Design review of a minibinder for bacterial glycine cleavage system H protein

Target sequence: MNFPADLKYTKDHEWIRVEGDVAYVGITDYAQGELGEIVYVDITTEGETVAKEEVFGTIEAVKTVSDLFMPVSGEVLEVNAELEDAPELVNEDAYGKGWLIKISLTDASELEELLSAEDYQKLIAK

Starting binder sequence: SNYGESDEERRRKQRKRAEAMGRAAAREFLAEHGDEDLGDEELERRFMRYVDENIDEYVRRLGLPAEAIRDIFRAEFEYVLANQ

A model of the two together, with the target as the first chain:
Amino acid sequence: MNFPADLKYTKDHEWIRVEGDVAYVGITDYAQGELGEIVYVDITTEGETVAKEEVFGTIEAVKTVSDLFMPVSGEVLEVNAELEDAPELVNEDAYGKGWLIKISLTDASELEELLSAEDYQKLIAK
Amino acid sequence: SNYGESDEERRRKQRKRAEAMGRAAAREFLAEHGDEDLGDEELERRFMRYVDENIDEYVRRLGLPAEAIRDIFRAEFEYVLANQ
């Protein structure tokens, strides 16, 4: 199971990768494995500012619909349009092509509250 | 209510979503039961029993009538069986 060291993680199994003034957000490889085959991703918050820990969308597998929580406060700049026709990218490439949203950060200090790869591994090892 | 999206377009998207759900459900069902010594007819019968037991949930999630969901899920199950 893969936990890229350059990412930050949440207790709700989201990851964030900061690239300059923007960041990409998705769910972890652990989370996609627990959910099973992803059939639908419903994100209607494009263009909105969403606060840390607030819901930005939902992700749907066969037996489960799960809320998606913002890792840090930000404006949702873009939703991954590839997921409309290929939601399985979340299963196949959770940290790459399976990204969910691109955001601008409204409070970069919130990144300090997130889990390192090491701390996230300890969380899910329980 | 989505601006710029016709009722016909919305129904098409609902059907595509139902097809994806039915196919994924079929794959998961077969992964759980594919090692059992059952013929295709019995596997389909059991899959459709699962669908019937969960039909109210699928109607809520997919926004389609129960008969449509049953027909779509059966067709997707048959497709998955044929392409194993």

All structures and binding effects here are computed estimates, which only experiments could confirm.

1. If the binder takes methionine 21 to lysine and arginine 61 to lysine, the reference, initially the starting design, is predicted to be much the better binder. Met21, on the first helix, packs against target Val39, Glu60 and Val62. Arg61, on the second, forms a salt bridge with target Glu60 and hydrogen bonds to the backbone of Ala61 and Val62. The variant has no reliable placement, perhaps because Lys21 brings charge against valines and Lys61 lacks arginine's broad hydrogen-bonding group.

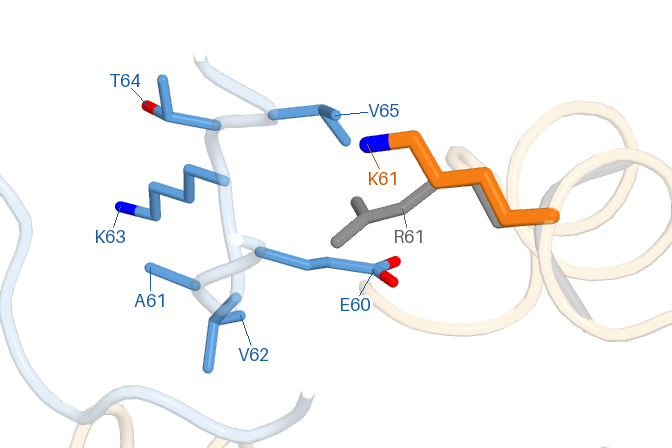
Arginine 61 to lysine, overlaid on the earlier pose near target Glu60 to Val65, with the old side chain gray, the new one orange and the target blue. Throughout, dashed lines are the polar contacts of just the one model drawn; the text follows the consensus of the predictions, so the two can differ.

2. For predicted binding, glutamate 28 to aspartate with arginine 61 to aspartate is very detrimental. Binder Glu28 rests on target Val62, while Asp61 would put a negative charge near target Glu60. Repulsion may explain why no convincing complex forms, though the changes are not separated.

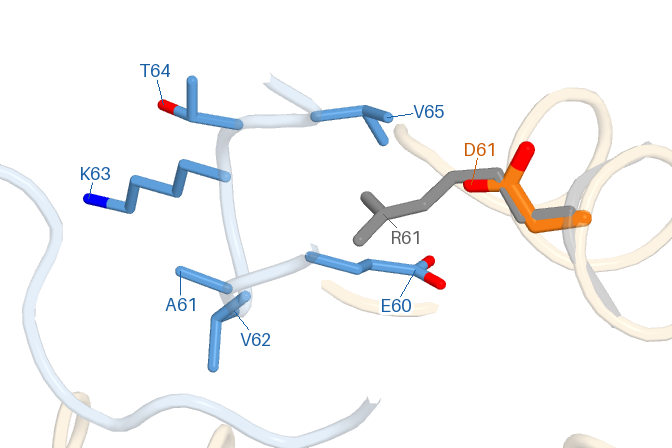
Arginine 61 to aspartate, overlaid on the earlier pose near target Glu60 to Val65.

3. Tyrosine 50 to phenylalanine in the binder likely gives a poorer binder than the reference. Tyr50, on the second helix, only grazes target Val62, and Phe50 makes no lasting contact. So small a difference does little to explain the decline.

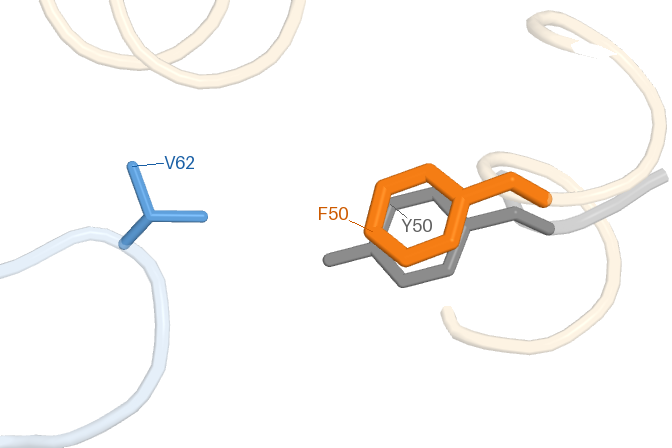
Tyrosine 50 to phenylalanine beside target Val62.

4. The variant with arginine 17 to methionine and alanine 25 to tyrosine is predicted to perform far worse than the reference. On the binder's first helix, Arg17 lies against target Tyr40 and pairs with Glu60, and Ala25 meets target Val62. No dependable pose remains. Methionine cannot keep the salt bridge, and tyrosine may be too bulky.

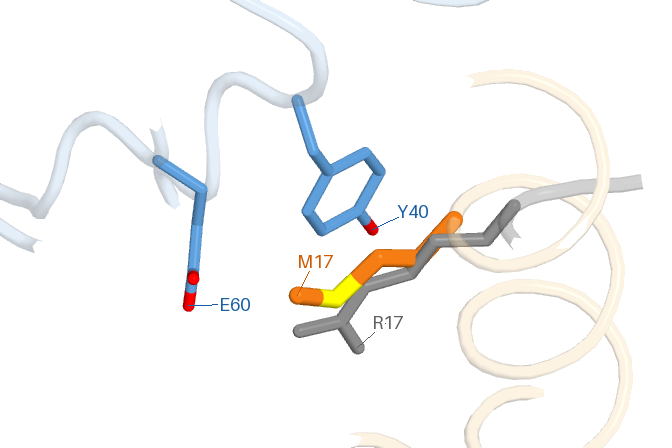
Arginine 17 to methionine near target Tyr40 and Glu60.

5. Built from the reference with methionine 21 to asparagine and alanine 24 to asparagine, this variant is computed to be much the weaker binder. Its placement is uncertain. Polar amides probably substitute badly for Met21 against the target valines and for Ala24 against target Glu37.

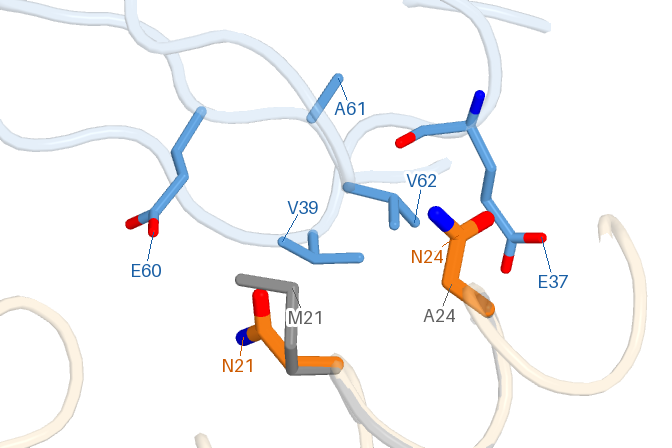
Methionine 21 and alanine 24, each to asparagine, overlaid on the earlier pose near target Glu37, Val39 and Glu60 to Val62.

6. The model suggests that alanine 20 to lysine with tyrosine 58 to phenylalanine leaves affinity higher than before. Binder Ala20 only brushes target Val39, whereas Lys20 reaches a target helix, hydrogen bonding to the Asp85 backbone, packing on Pro87 and forming a salt bridge with Glu88. Binder position 58 loses a faint touch on target Val62. A long, positive side chain suits that acidic helix, although this variant does not isolate it. Both changes enter the reference.

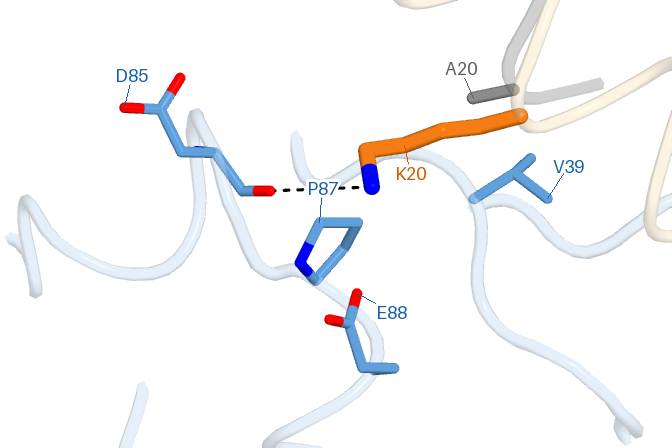
Alanine 20 to lysine with target Val39, Asp85, Pro87 and Glu88.

7. With arginine 17 to tryptophan and alanine 24 to histidine, the reference is expected to remain far ahead. The variant cannot be placed with confidence. Tryptophan gives up the charge pairing with target Glu60, and histidine may crowd target Glu37.

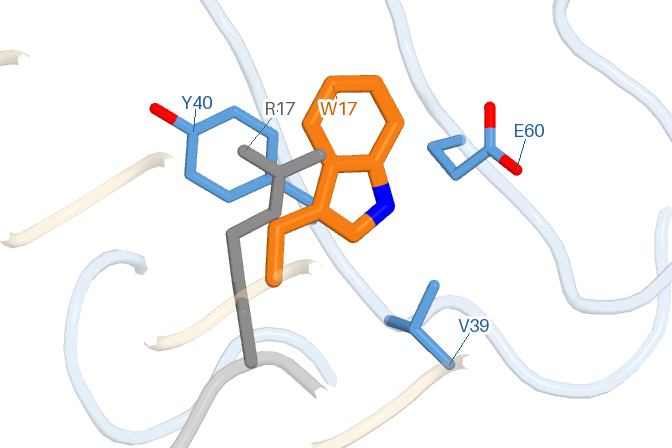
Arginine 17 to tryptophan near target Val39, Tyr40 and Glu60.

8. As far as predicted binding goes, phenylalanine 58 to serine is about neutral. Neither residue holds a contact with the target, which suggests the ring is dispensable here. Binder Tyr50 gains packing on target Lys63 without evident benefit, and the reference keeps Phe58.

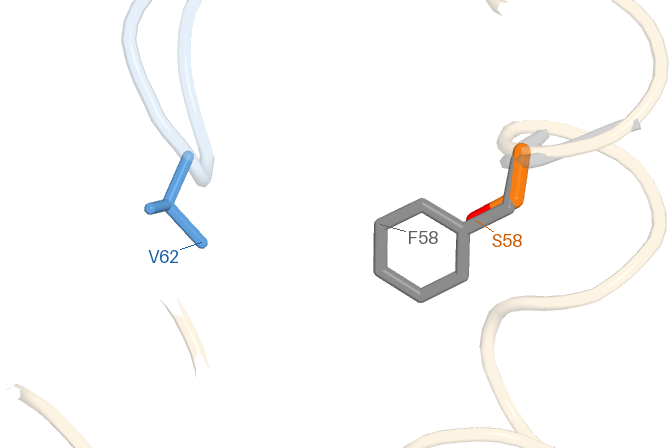
Phenylalanine 58 to serine with target Val62.

9. Methionine 21 to glutamate with arginine 61 to histidine likely makes a much poorer binder. In this reference, Met21 packs on target Val39, and Arg61 lies against target Val65 while keeping its polar bonds. The variant finds no trustworthy pose, plausibly because glutamate suits a valine surface poorly and histidine lacks arginine's reach and dependable charge.

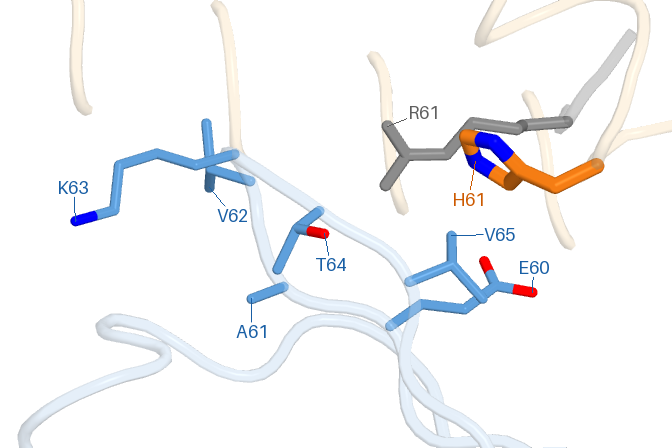
Arginine 61 to histidine near target Glu60 to Val65.

10. The alanine 24 to asparagine variant performs far worse than the reference in the prediction. This change alone is enough to leave the complex ill defined. Binder Ala24 packs against target Glu37, apparently with little room for more than a methyl group.

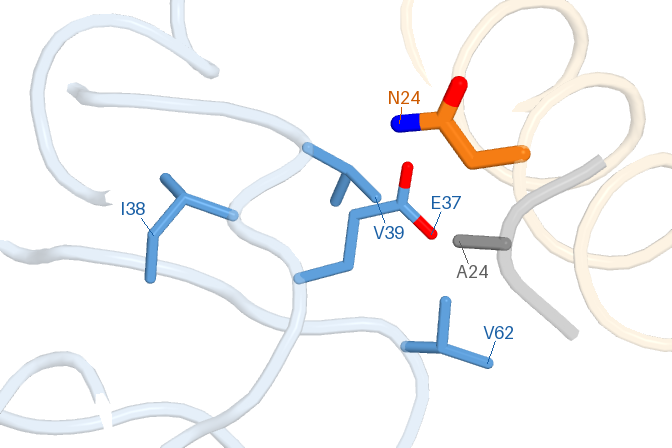
Alanine 24 to asparagine near target Glu37, Ile38, Val39 and Val62.

11. Adding arginine 17 to aspartate and arginine 61 to tryptophan to the reference gives a much weaker predicted binder. Both salt bridges to target Glu60 become impossible, and Asp17 may repel it. No reliable binding arrangement emerges.

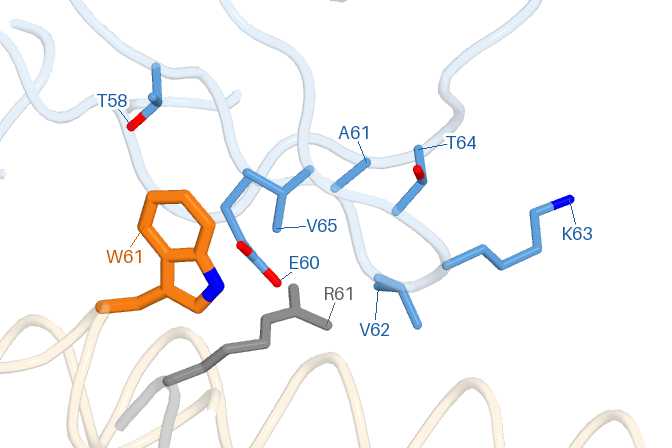
Arginine 61 to tryptophan near target Thr58 and Glu60 to Val65.

12. The model suggests that methionine 21 to leucine with tyrosine 50 to phenylalanine raises affinity. Binder Met21 packs on target Val39, while Leu21 covers both Val39 and Val62. Phe50 loses the tyrosine's marginal contact with target Val62. Since Phe50 alone fared worse on the starting design, leucine's hydrophobic fit is the likelier cause, though it is not tested alone. Both changes carry forward.

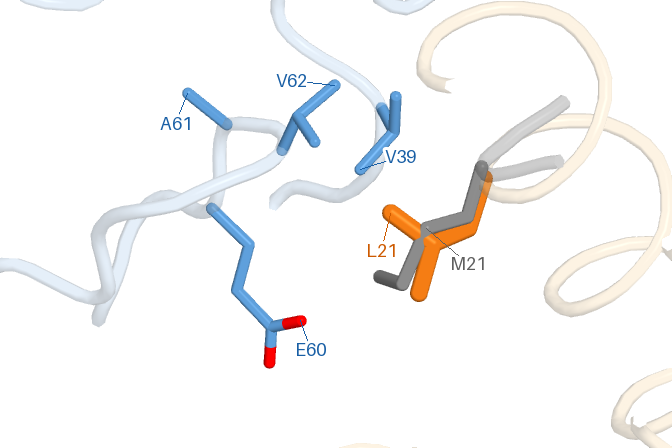
Methionine 21 to leucine with target Val39 and Glu60 to Val62.

13. If arginine 17 to histidine goes ahead, the reference is predicted to be roughly matched. His17 still packs on target Tyr40 and replaces the Glu60 salt bridge with a hydrogen bond, while binder Lys13 loses its salt bridge to target Glu84. Packing plus a polar bond seems sufficient at position 17. The reference retains arginine.

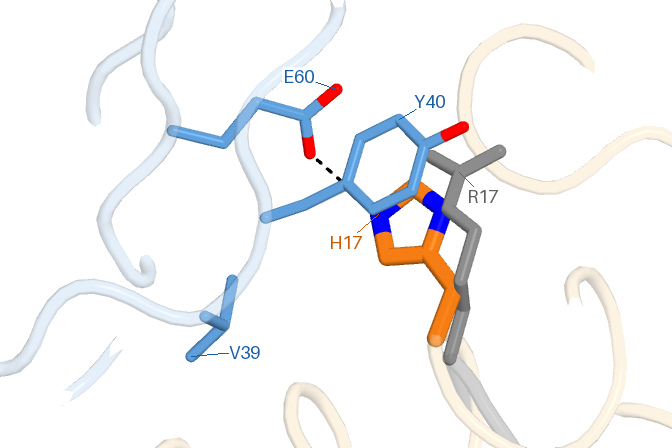
Arginine 17 to histidine with target Val39, Tyr40 and Glu60.

14. Arginine 17 to aspartate with leucine 21 to valine is strongly detrimental to computed binding. The pose becomes unreliable. Asp17 would face the like charge of target Glu60, and Val21 may be too short to span target Val39 and Val62.

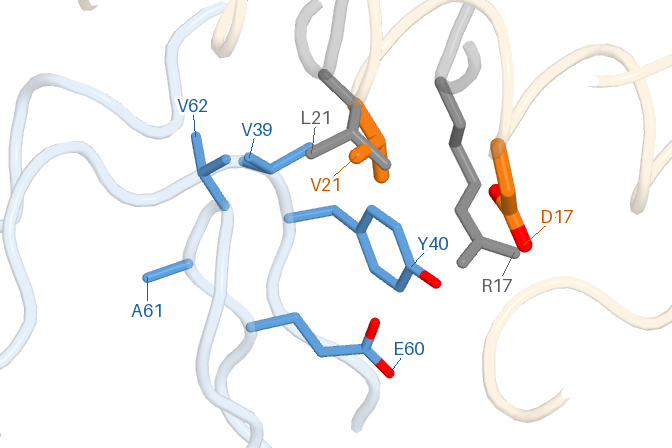
Leucine 21 to valine and arginine 17 to aspartate near target Val39, Tyr40 and Glu60 to Val62.

15. Alanine 24 to phenylalanine likely yields a far poorer binder than the reference. The close fit on target Glu37 gives way to an uncertain placement. With both a polar and a hydrophobic replacement now unfavorable, size looks like the constraint.

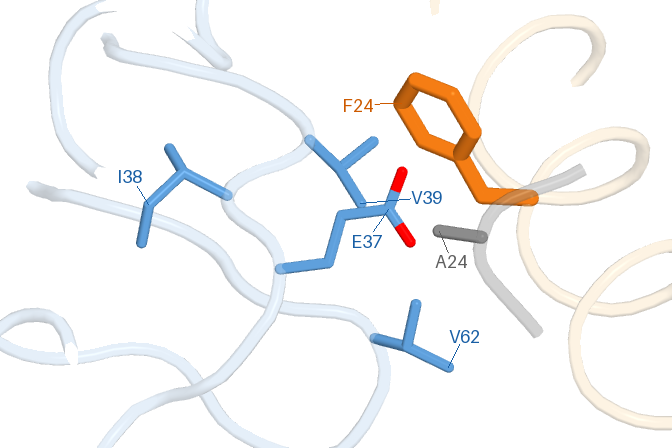
Alanine 24 to phenylalanine near target Glu37, Ile38, Val39 and Val62.

16. The lysine 20 to alanine variant is predicted to perform worse than the reference. Contacts with target Asp85, Pro87 and Glu88 disappear, leaving a light touch on Val39, and binder Lys13 parts from target Glu84. This reversal isolates Lys20 and supports its role in variant 6.

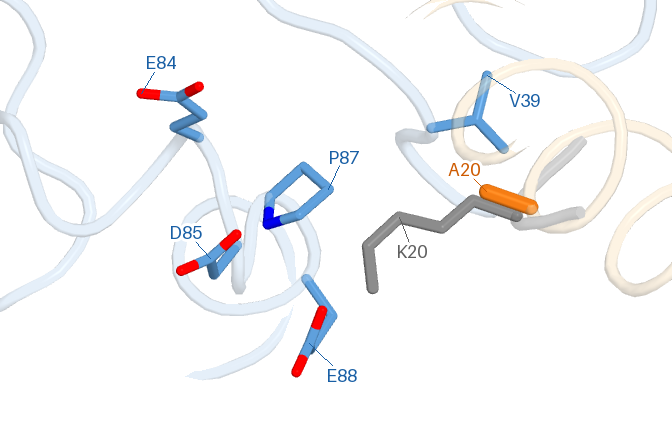
Lysine 20 to alanine with target Val39, Glu84, Asp85, Pro87 and Glu88.

17. Made with lysine 13 to asparagine and arginine 17 to isoleucine, this variant is modelled as much the weaker binder. Ile17 keeps the packing on target Tyr40 but not the salt bridge to Glu60, and Asn13 lets go of target Glu84. Binder Lys20 gains a hydrogen bond to the target Glu84 backbone but loses Glu88. The lost charge pairs probably outweigh what remains.

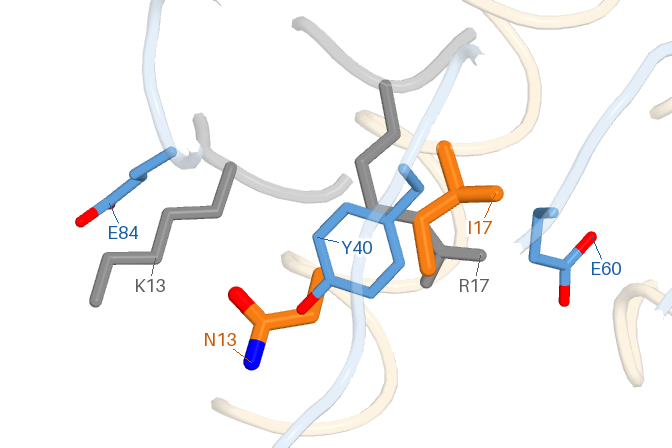
Arginine 17 to isoleucine and lysine 13 to asparagine with target Tyr40, Glu60 and Glu84.

18. The model suggests that glutamate 28 to arginine with arginine 61 to glutamine leaves affinity far lower. No credible pose is found. Neutral Gln61 cannot form the salt bridge to target Glu60, and Arg28 may disturb the packing on target Val62.

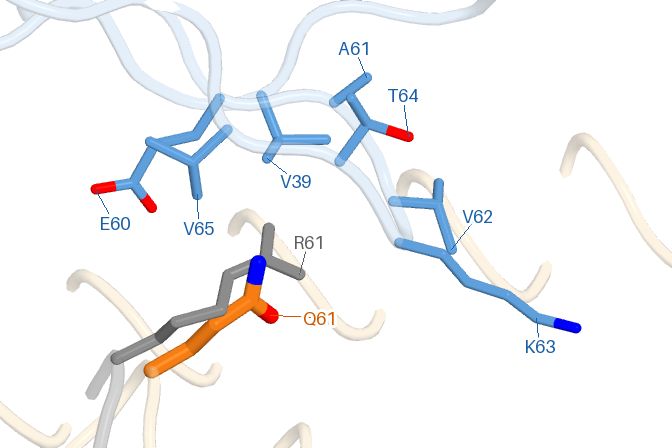
Arginine 61 to glutamine near target Val39 and Glu60 to Val65.

19. If phenylalanine 29 to leucine goes ahead, the reference is predicted to be outperformed. Neither side chain, on the binder's first helix, makes steady contact with the target, so its contacts do not explain the gain. An effect on the binder's own packing is possible. The change is kept.

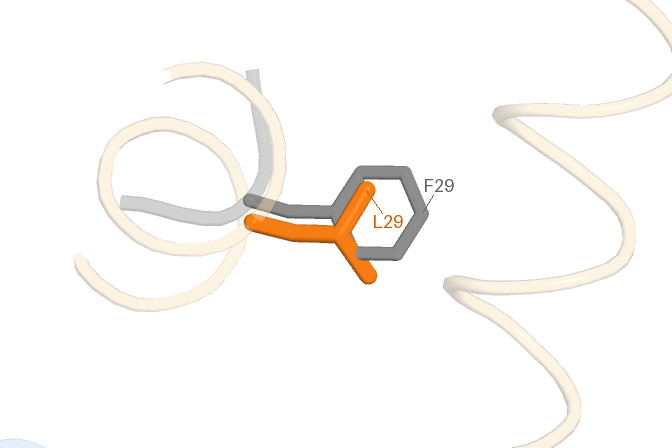
Phenylalanine 29 to leucine, with no target residue near enough to draw.

Variant 19 is the best design overall, predicted to bind far better than the start and with a confidently modelled interface. It carries Lys20, Leu21, Leu29, Phe50 and Phe58, and here Phe50 packs on target Val62 and Lys63.

Final binder sequence: SNYGESDEERRRKQRKRAEKLGRAAARELLAEHGDEDLGDEELERRFMRFVDENIDEFVRRLGLPAEAIRDIFRAEFEYVLANQ

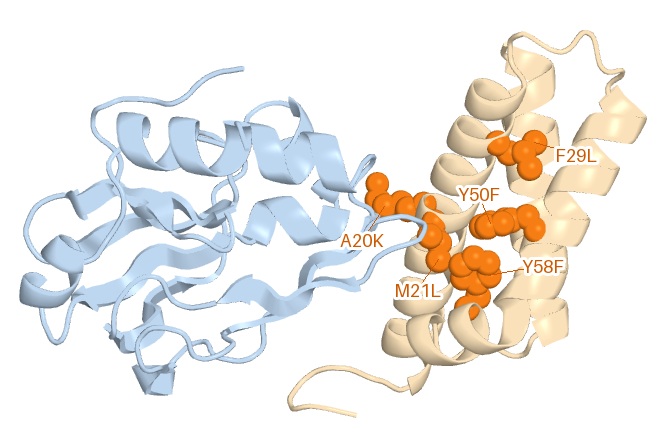
The final complex, with the target pale blue, the binder pale orange and side chains that differ from the start as orange spheres.

The predictions favor a binder that covers target Val39 and Val62 with a hydrophobic side chain, such as Leu21, and meets the surrounding acids with positive charges. Lys20 has the most direct support, reaching target Asp85, Pro87 and Glu88. Binder Lys13, Lys16 and Arg27 pair with target Glu84, Asp85 and Glu37 respectively, though none is varied alone. Position 17 appears to need both packing on target Tyr40 and a polar bond to Glu60, which arginine or histidine supplies. Arg61 binds target Glu60 and the neighboring loop backbone, and every variant replacing it fares far worse, albeit always alongside another change.

The predictions also favor keeping alanine at binder position 24 and, less certainly, at 25. They argue against bulk at those sites, polar or charged residues at 21, and acidic residues facing target Glu60.